The starting design is a 125-residue nanobody set against a response regulator receiver domain-containing protein from Bacillaceae. All structures and binding outcomes described here are computational predictions, not experimental measurements.

Target sequence: MNSLTVALIEDEPSHATLMDYHLKQIGVTVHLYTSGQAYLQEMDTFSNQLVIISDQIYAEQITDFVSELEKRSSVPMLIMTTGRQERVQTTTITIEYLHKPFSIHKFRQSVSAFLDDTLITI

Starting design: EVQLVESGGGLVQPGGSLRLSCAASGVTTDNYIMGWFRQAPGKGREFVATHPTDDIETRTNYADSVKGRFTISRDNAGNSVYLQMNSLRAEDTAVYYCLFIDLADSEDFDDYLYWGQGTQVTVSS

In silico complex, binder last:
């Protein structure tokens, strides 16, 4: 049975572990990356339906990352943010924000809503 | 409050084995994850292995770099987790940390996390 695939870009390993656990509980396949560069190197290997990224990895660089990404992909993004920087400008990528601090419940809701519940059950 | 006591670190030759232990006290929930993380000199902390304890059947999880060499196990009666490390290599040299993750919902991820103080593993000829 084919499963939906999510890329999770998070360099804090305990947070990545917790998010990976909960993503797997909602039935998606997870590919973990510790940097945006690692994702860009491997992104053509997998057909991701969502990219989840912390803006703290790219606080001064998130706009550049999105600019590079939108040259190659229209996969939607969920950006986990403290709200300290201006929203990223793009014409081709759907971006939603999840503001820190957030609960596990809100994290699961955001991912499920973004992926559409019908896609998770395929 | 959850407290963690790690033990079992030491000096070992390449190809050798060690068994790490982590005992949790103050546990008030049946729904948590315990696991092992490590930090080599000059590097960030990295994931090694986890073992969940909820009633849902979930598999243990391993970093690719330790798969087939390390085995995580549990003793639920004492809220303890163990890491059997076989075929040790120089790159396994690190401080190994136990982590307890409370799976109860909260306002902030950091409210869920309890770290041990670490135990040194050194793999050297």
């Amino acid at each position: 049975m084919n499963s939906l695939t999510v890329a999770l870009i998070e360099d804090e390993p305990s947070h990545a572990t917790l998010m990976d656990y909960h993503l797997k509980q909602i039935g998606v396949t997870v590919h973990l990356y510790t940097s945006g560069q690692a994702y860009l190197q491997e992104m053509d290997t997998f057909s991701n339906q969502l990219v989840i990224i912390s803006d703290q990895i790219y606080a001064e660089q998130i706009t550049d990352f999105v600019s590079e990404l939108e040259k190659r992909s229209s996969v939607p993004m969920l950006i986990m943010t403290t709200g300290r920087q201006e929203r990223v400008q793009t014409t081709t990528i759907t971006i939603e924000y999840l503001h820190k601090p957030f609960s596990i419940h809100k994290f699961r809701q955001s991912v499920s809503a973004f992926l559409d519940d019908t896609l998770i059950t395929i | 409050e959850v407290q963690l006591v790690e033990s079992g670190g030491g000096l070992v030759q390449p190809g050798g084995s060690l068994r790490l232990s982590c005992a949790a006290s103050g546990v008030t929930t049946d729904n948590y994850i315990m696991g092992w993380f490590r930090q080599a000199p000059g590097k960030g902390r990295e994931f090694v292995a986890t073992h969940p304890t909820d009633d849902i059947e979930t598999r243990t999880n391993y970093a690719d770099s330790v798969k087939g060499r390390f085995t995580i196990s549990r003793d639920n009666a004492g809220n303890s987790v163990y890491l059997q490390m076989n075929s040790l290599r120089a790159e396994d040299t690190a401080v190994y940390y136990c982590l307890f993750i409370d799976l109860a919902d909260s306002e902030d991820f950091d409210d869920y996390l309890y770290w041990g103080q670490g135990t040194q593993v050194t793999v050297s000829s």

Residues are numbered sequentially along each chain, without an antibody numbering scheme. The nanobody covers a helical stretch of the target from Pro13 to Gln25 and a second patch from Pro101 to His105. CDR3 supplies most of the contacts and reaches both. Ile33 of CDR1 and Asp54 of CDR2 meet target Tyr21, while framework Phe37 and Trp115 rest against target Ser14. Each design below makes one substitution in the parent, meaning the best design so far.

What happens when E107D shortens an acidic side chain in CDR3? The calculation has no real preference. Glu107 only grazes target Pro101, Phe102 and Ser103, while Asp107 forms a backbone-to-backbone hydrogen bond with Phe102. Such a bond needs no particular side chain, which may be why the change matters so little.

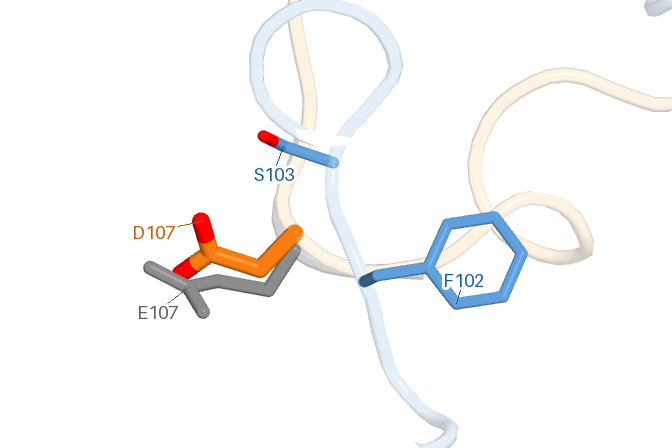
E107D beside target Phe102 and Ser103, with the old side chain gray, the new one orange and the target's residues blue. In every panel, a dashed line is a polar contact in that particular model; some don't hold up in repeat predictions, and the text doesn't count them.

How does L103F, which puts an aromatic ring in CDR3, fare? It is a far poorer predicted binder. Leu103 packs against target Tyr21, but with phenylalanine the nanobody cannot be placed with confidence. A ring might seem a natural partner for tyrosine, yet this one may be too bulky or rigid for the space.

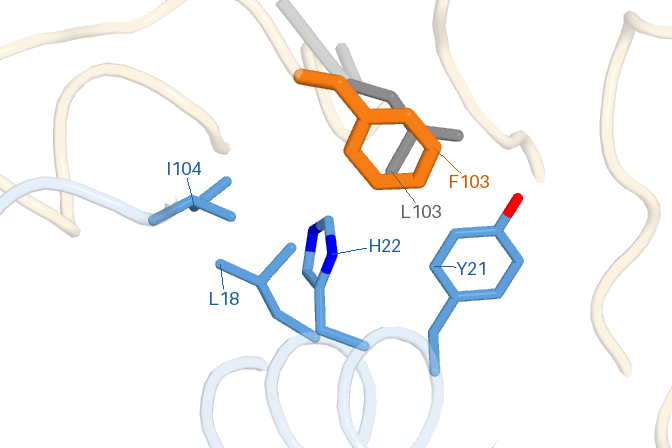
L103F with target Leu18, Tyr21, His22 and Ile104.

What does reversing a CDR3 charge with D105R do? The design underperforms in silico. Asp105 hydrogen-bonds to the backbone of target Ile104 and His105 and packs against His105, whereas Arg105 holds no lasting contact. A short carboxylate is well suited to accepting bonds from backbone NH groups, a job arginine cannot do.

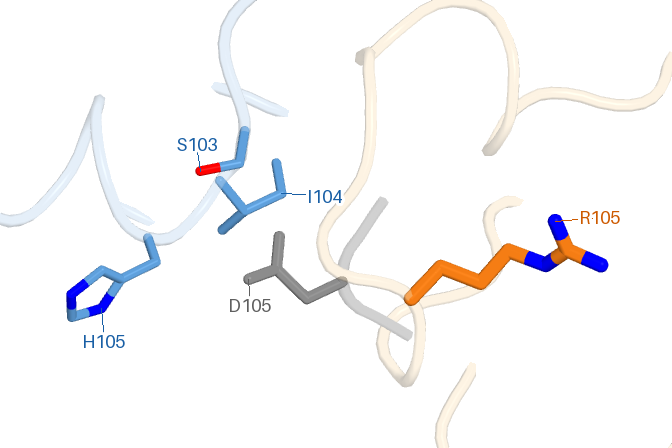
D105R with target Ser103, Ile104 and His105.

And L103H, which brings a small polar ring to CDR3? It is strongly disfavored by the calculation. Leucine's packing on target Tyr21 gives way to a complex with no reliable pose. Histidine is smaller than phenylalanine, so ring shape may matter as well as size.

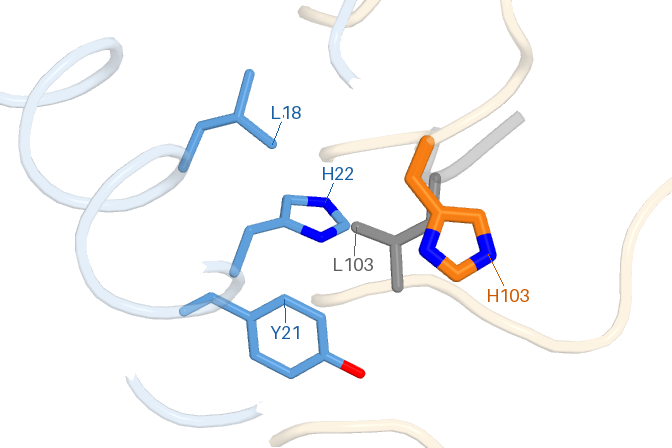
L103H with target Leu18, Tyr21 and His22.

What about tyrosine at the same position, L103Y? This design underperforms the parent by a wide margin in silico. Where leucine lies against target Tyr21, tyrosine leaves the whole binding pose uncertain. Three rings of differing polarity give the same result, suggesting that the site prefers a branched aliphatic side chain.

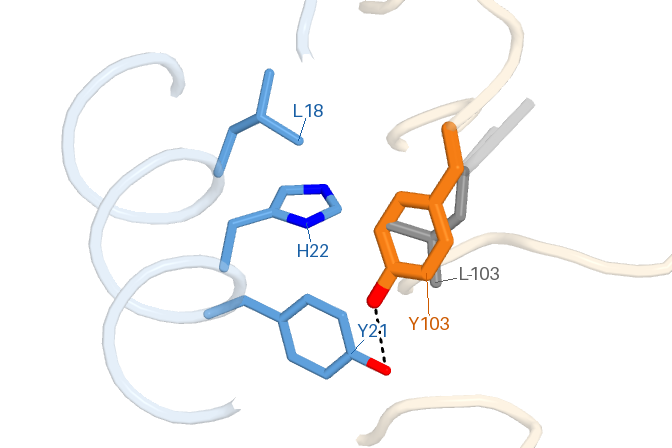
L103Y with target Leu18, Tyr21 and His22.

Elsewhere in CDR3, what comes of trading a ring for leucine with Y112L? The result is a better predicted binder, and it becomes the parent. Both Tyr112 and Leu112 pack against target Ile104, so the contacts alone do not explain the gain. A compact, fully nonpolar side chain may simply fit that isoleucine more comfortably.

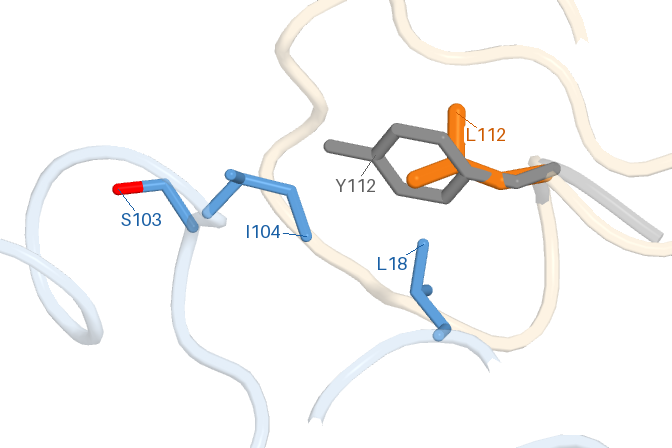
Y112L with target Leu18, Ser103 and Ile104.

Does trimming a CDR3 leucine with L99V matter? The design comes out about level in silico, and the parent stays. Val99 loses leucine's steady packing on target Ser14, and other contacts reshuffle. For example, binder Phe47 gains target Thr17 while binder Ile101 loses target Leu18. These gains and losses may roughly cancel.

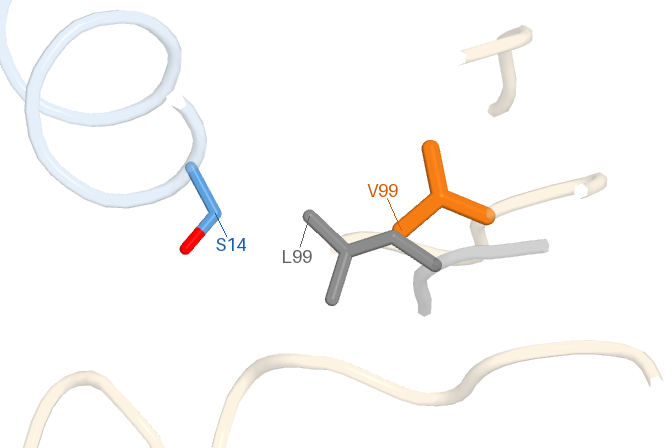
L99V with target Ser14.

What if I101L moves the branch point of a CDR3 side chain? The calculation disfavors it. Leu101 packs on target Thr17 and Leu18 just as Ile101 does, and framework Arg45 even gains a salt bridge to target Glu12. The contacts leave the decline unexplained, though isoleucine's exact shape may be important.

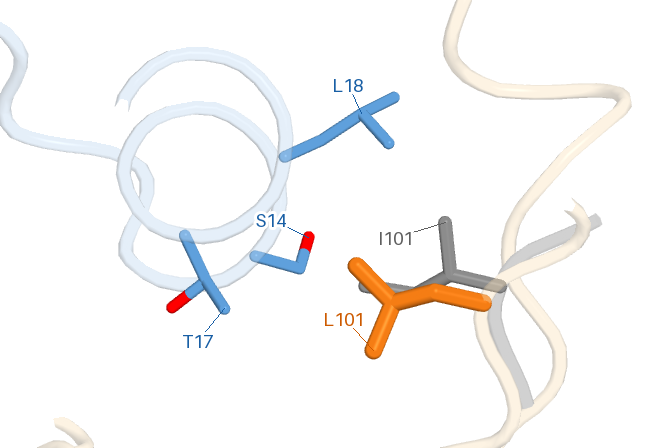
I101L with target Ser14, Thr17 and Leu18.

How does I101T, smaller and polar but branched like isoleucine, compare? It is a poorer predicted binder. Thr101 keeps target Leu18 but loses Thr17, and contacts shift further along CDR3. Taken with the leucine result, this suggests that the position needs both isoleucine's nonpolar bulk and its branching near the backbone.

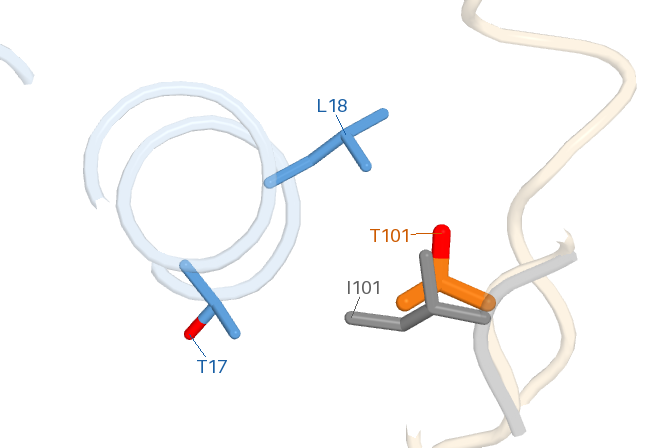
I101T with target Thr17 and Leu18.

What follows when F109L shrinks a heavily engaged CDR3 residue? The design outperforms the parent in silico and replaces it. Phe109 touches target Leu18, Met19, Phe102, Ile104 and Phe107, of which Leu109 keeps Leu18, Phe102 and Ile104. Meanwhile, binder Asp105 gains packing on target Ile104, and binder Leu112 on target Leu18. The smaller side chain may let its neighbors settle closer to this hydrophobic patch.

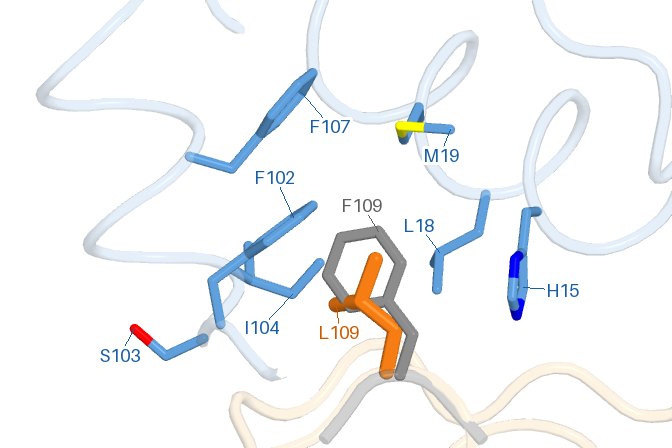
F109L with target His15, Leu18, Met19, Phe102, Ser103, Ile104 and Phe107.

Over in CDR2, what is the effect of P52I? It is favored by the calculation and is carried forward. Pro52 has no stable contact with the target, whereas Ile52 packs against Tyr21. Binder Asp54 regains its starting hydrogen bond to that tyrosine and also packs on it, and binder Ile33 picks up target Thr17. Isoleucine plausibly helps enclose the exposed ring, and removing proline may also let the loop adjust.

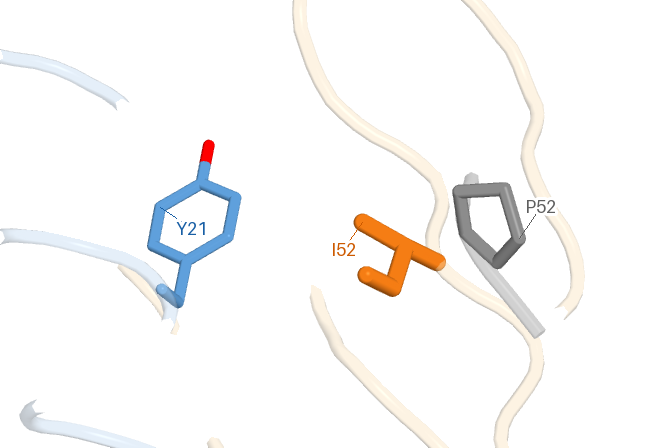
P52I with target Tyr21.

Does E107D behave differently in the current parent? Its predicted binding is again essentially unchanged, so Glu107 stays. Here both acids merely brush target Pro101, Phe102 and Ser103, consistent with a position on the fringe of the interface.

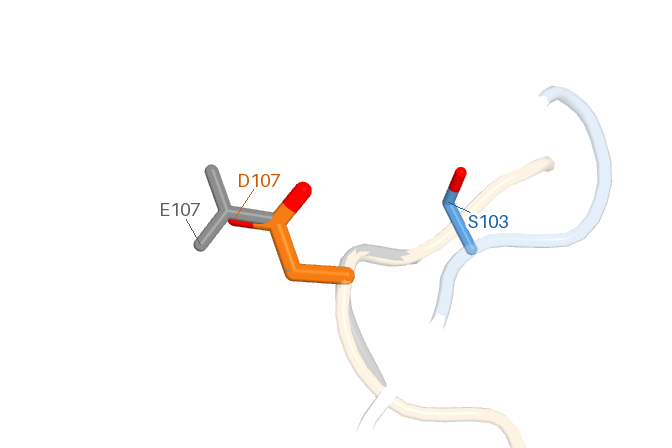
E107D with target Ser103.

What does I33T, a polar substitution in CDR1, bring? It makes a much poorer predicted binder. Ile33 packs on target Thr17 and Tyr21, and Thr33 holds on to neither. Binder Asp54 also loses its packing on Tyr21, and framework Trp115 loses target Pro13, although framework Phe37 gains Ser14. Isoleucine's nonpolar bulk appears to support the cluster around the tyrosine.

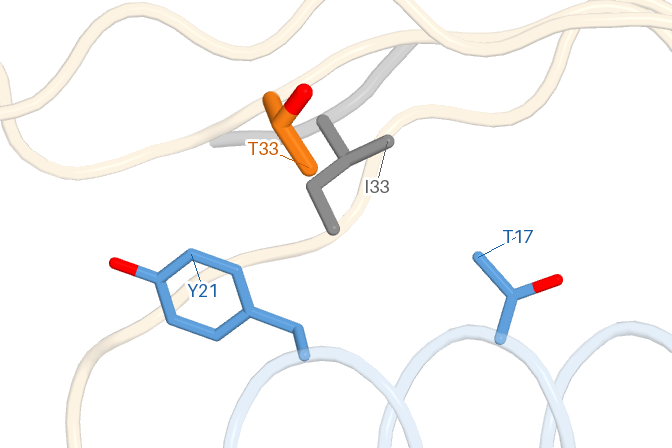
I33T with target Thr17 and Tyr21.

Is there any consequence to adding a negative charge to CDR2 with T58E? The calculation is largely indifferent, and the parent is kept. Neither Thr58 nor Glu58 makes a steady contact with the target, so the charge probably has nothing to act on.

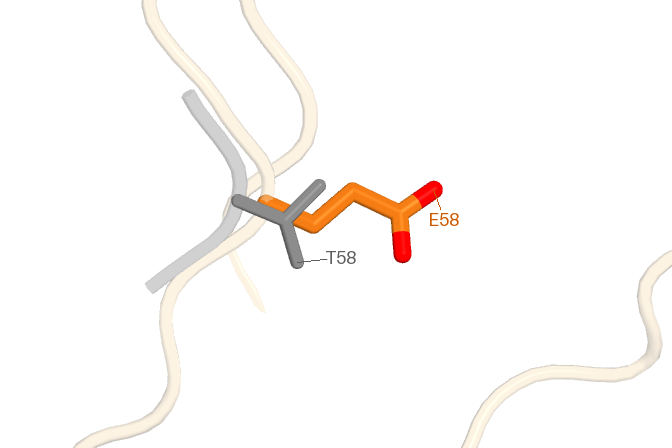
T58E, with no target residue close enough to be drawn.

And a positive charge in CDR2, through I56R? This design performs about the same in silico and is not adopted. Ile56 hardly reaches target Gln25, while Arg56 hydrogen-bonds to it. A bond at the edge of the interface competes with water, which may explain why it adds so little.

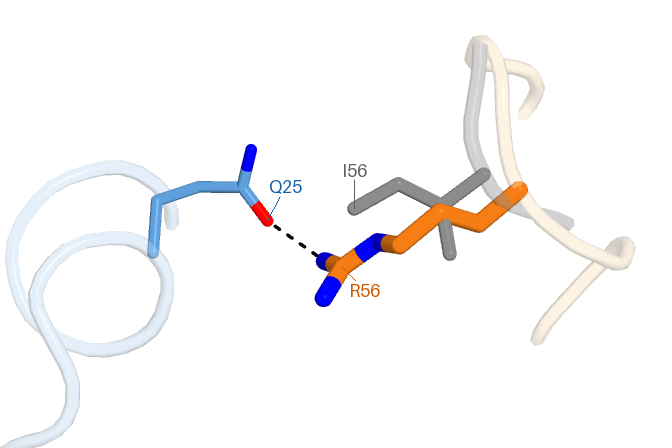
I56R with target Gln25.

The best design overall combines Y112L, F109L and P52I. It is a far better predicted binder than the start, and its interface is modelled with confidence.

Final design: EVQLVESGGGLVQPGGSLRLSCAASGVTTDNYIMGWFRQAPGKGREFVATHITDDIETRTNYADSVKGRFTISRDNAGNSVYLQMNSLRAEDTAVYYCLFIDLADSEDLDDLLYWGQGTQVTVSS

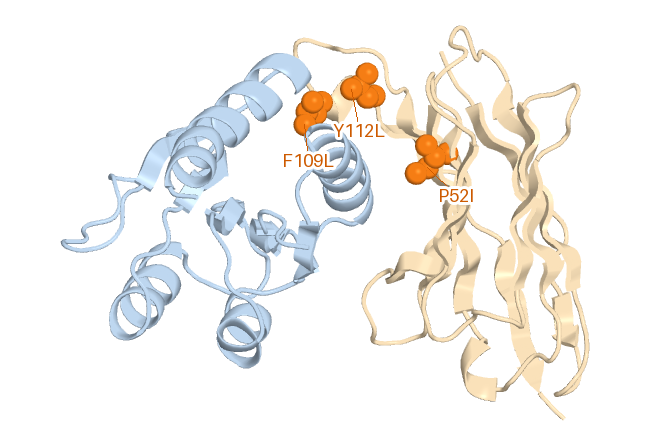
The whole final complex, with the target pale blue, the binder pale orange and the side chains that differ from the start as orange spheres.

So what does this target want from a binder? The predictions favor aliphatic side chains around two hydrophobic sites. At target Tyr21 and Thr17, that means binder Ile33, Ile52 and Leu103, with Asp54 hydrogen-bonding to the tyrosine and Ile101 spanning target Thr17 and Leu18. At the patch formed by target Leu18, Phe102 and Ile104, leucines at binder positions 109 and 112 are preferred to the original aromatic residues. Alongside them, the predictions favor keeping binder Asp105, whose short acidic side chain suits the backbone of target Ile104 and His105.

The substitutions to avoid, by the same calculations, are rings at binder position 103, threonine at 33, leucine or threonine at 101, and arginine at 105. Binder positions 56, 58, 99 and 107 tolerate the changes tried but gain nothing clear from them. Here, well-fitted nonpolar packing appears to count for more than a larger side chain or an extra polar bond at the rim.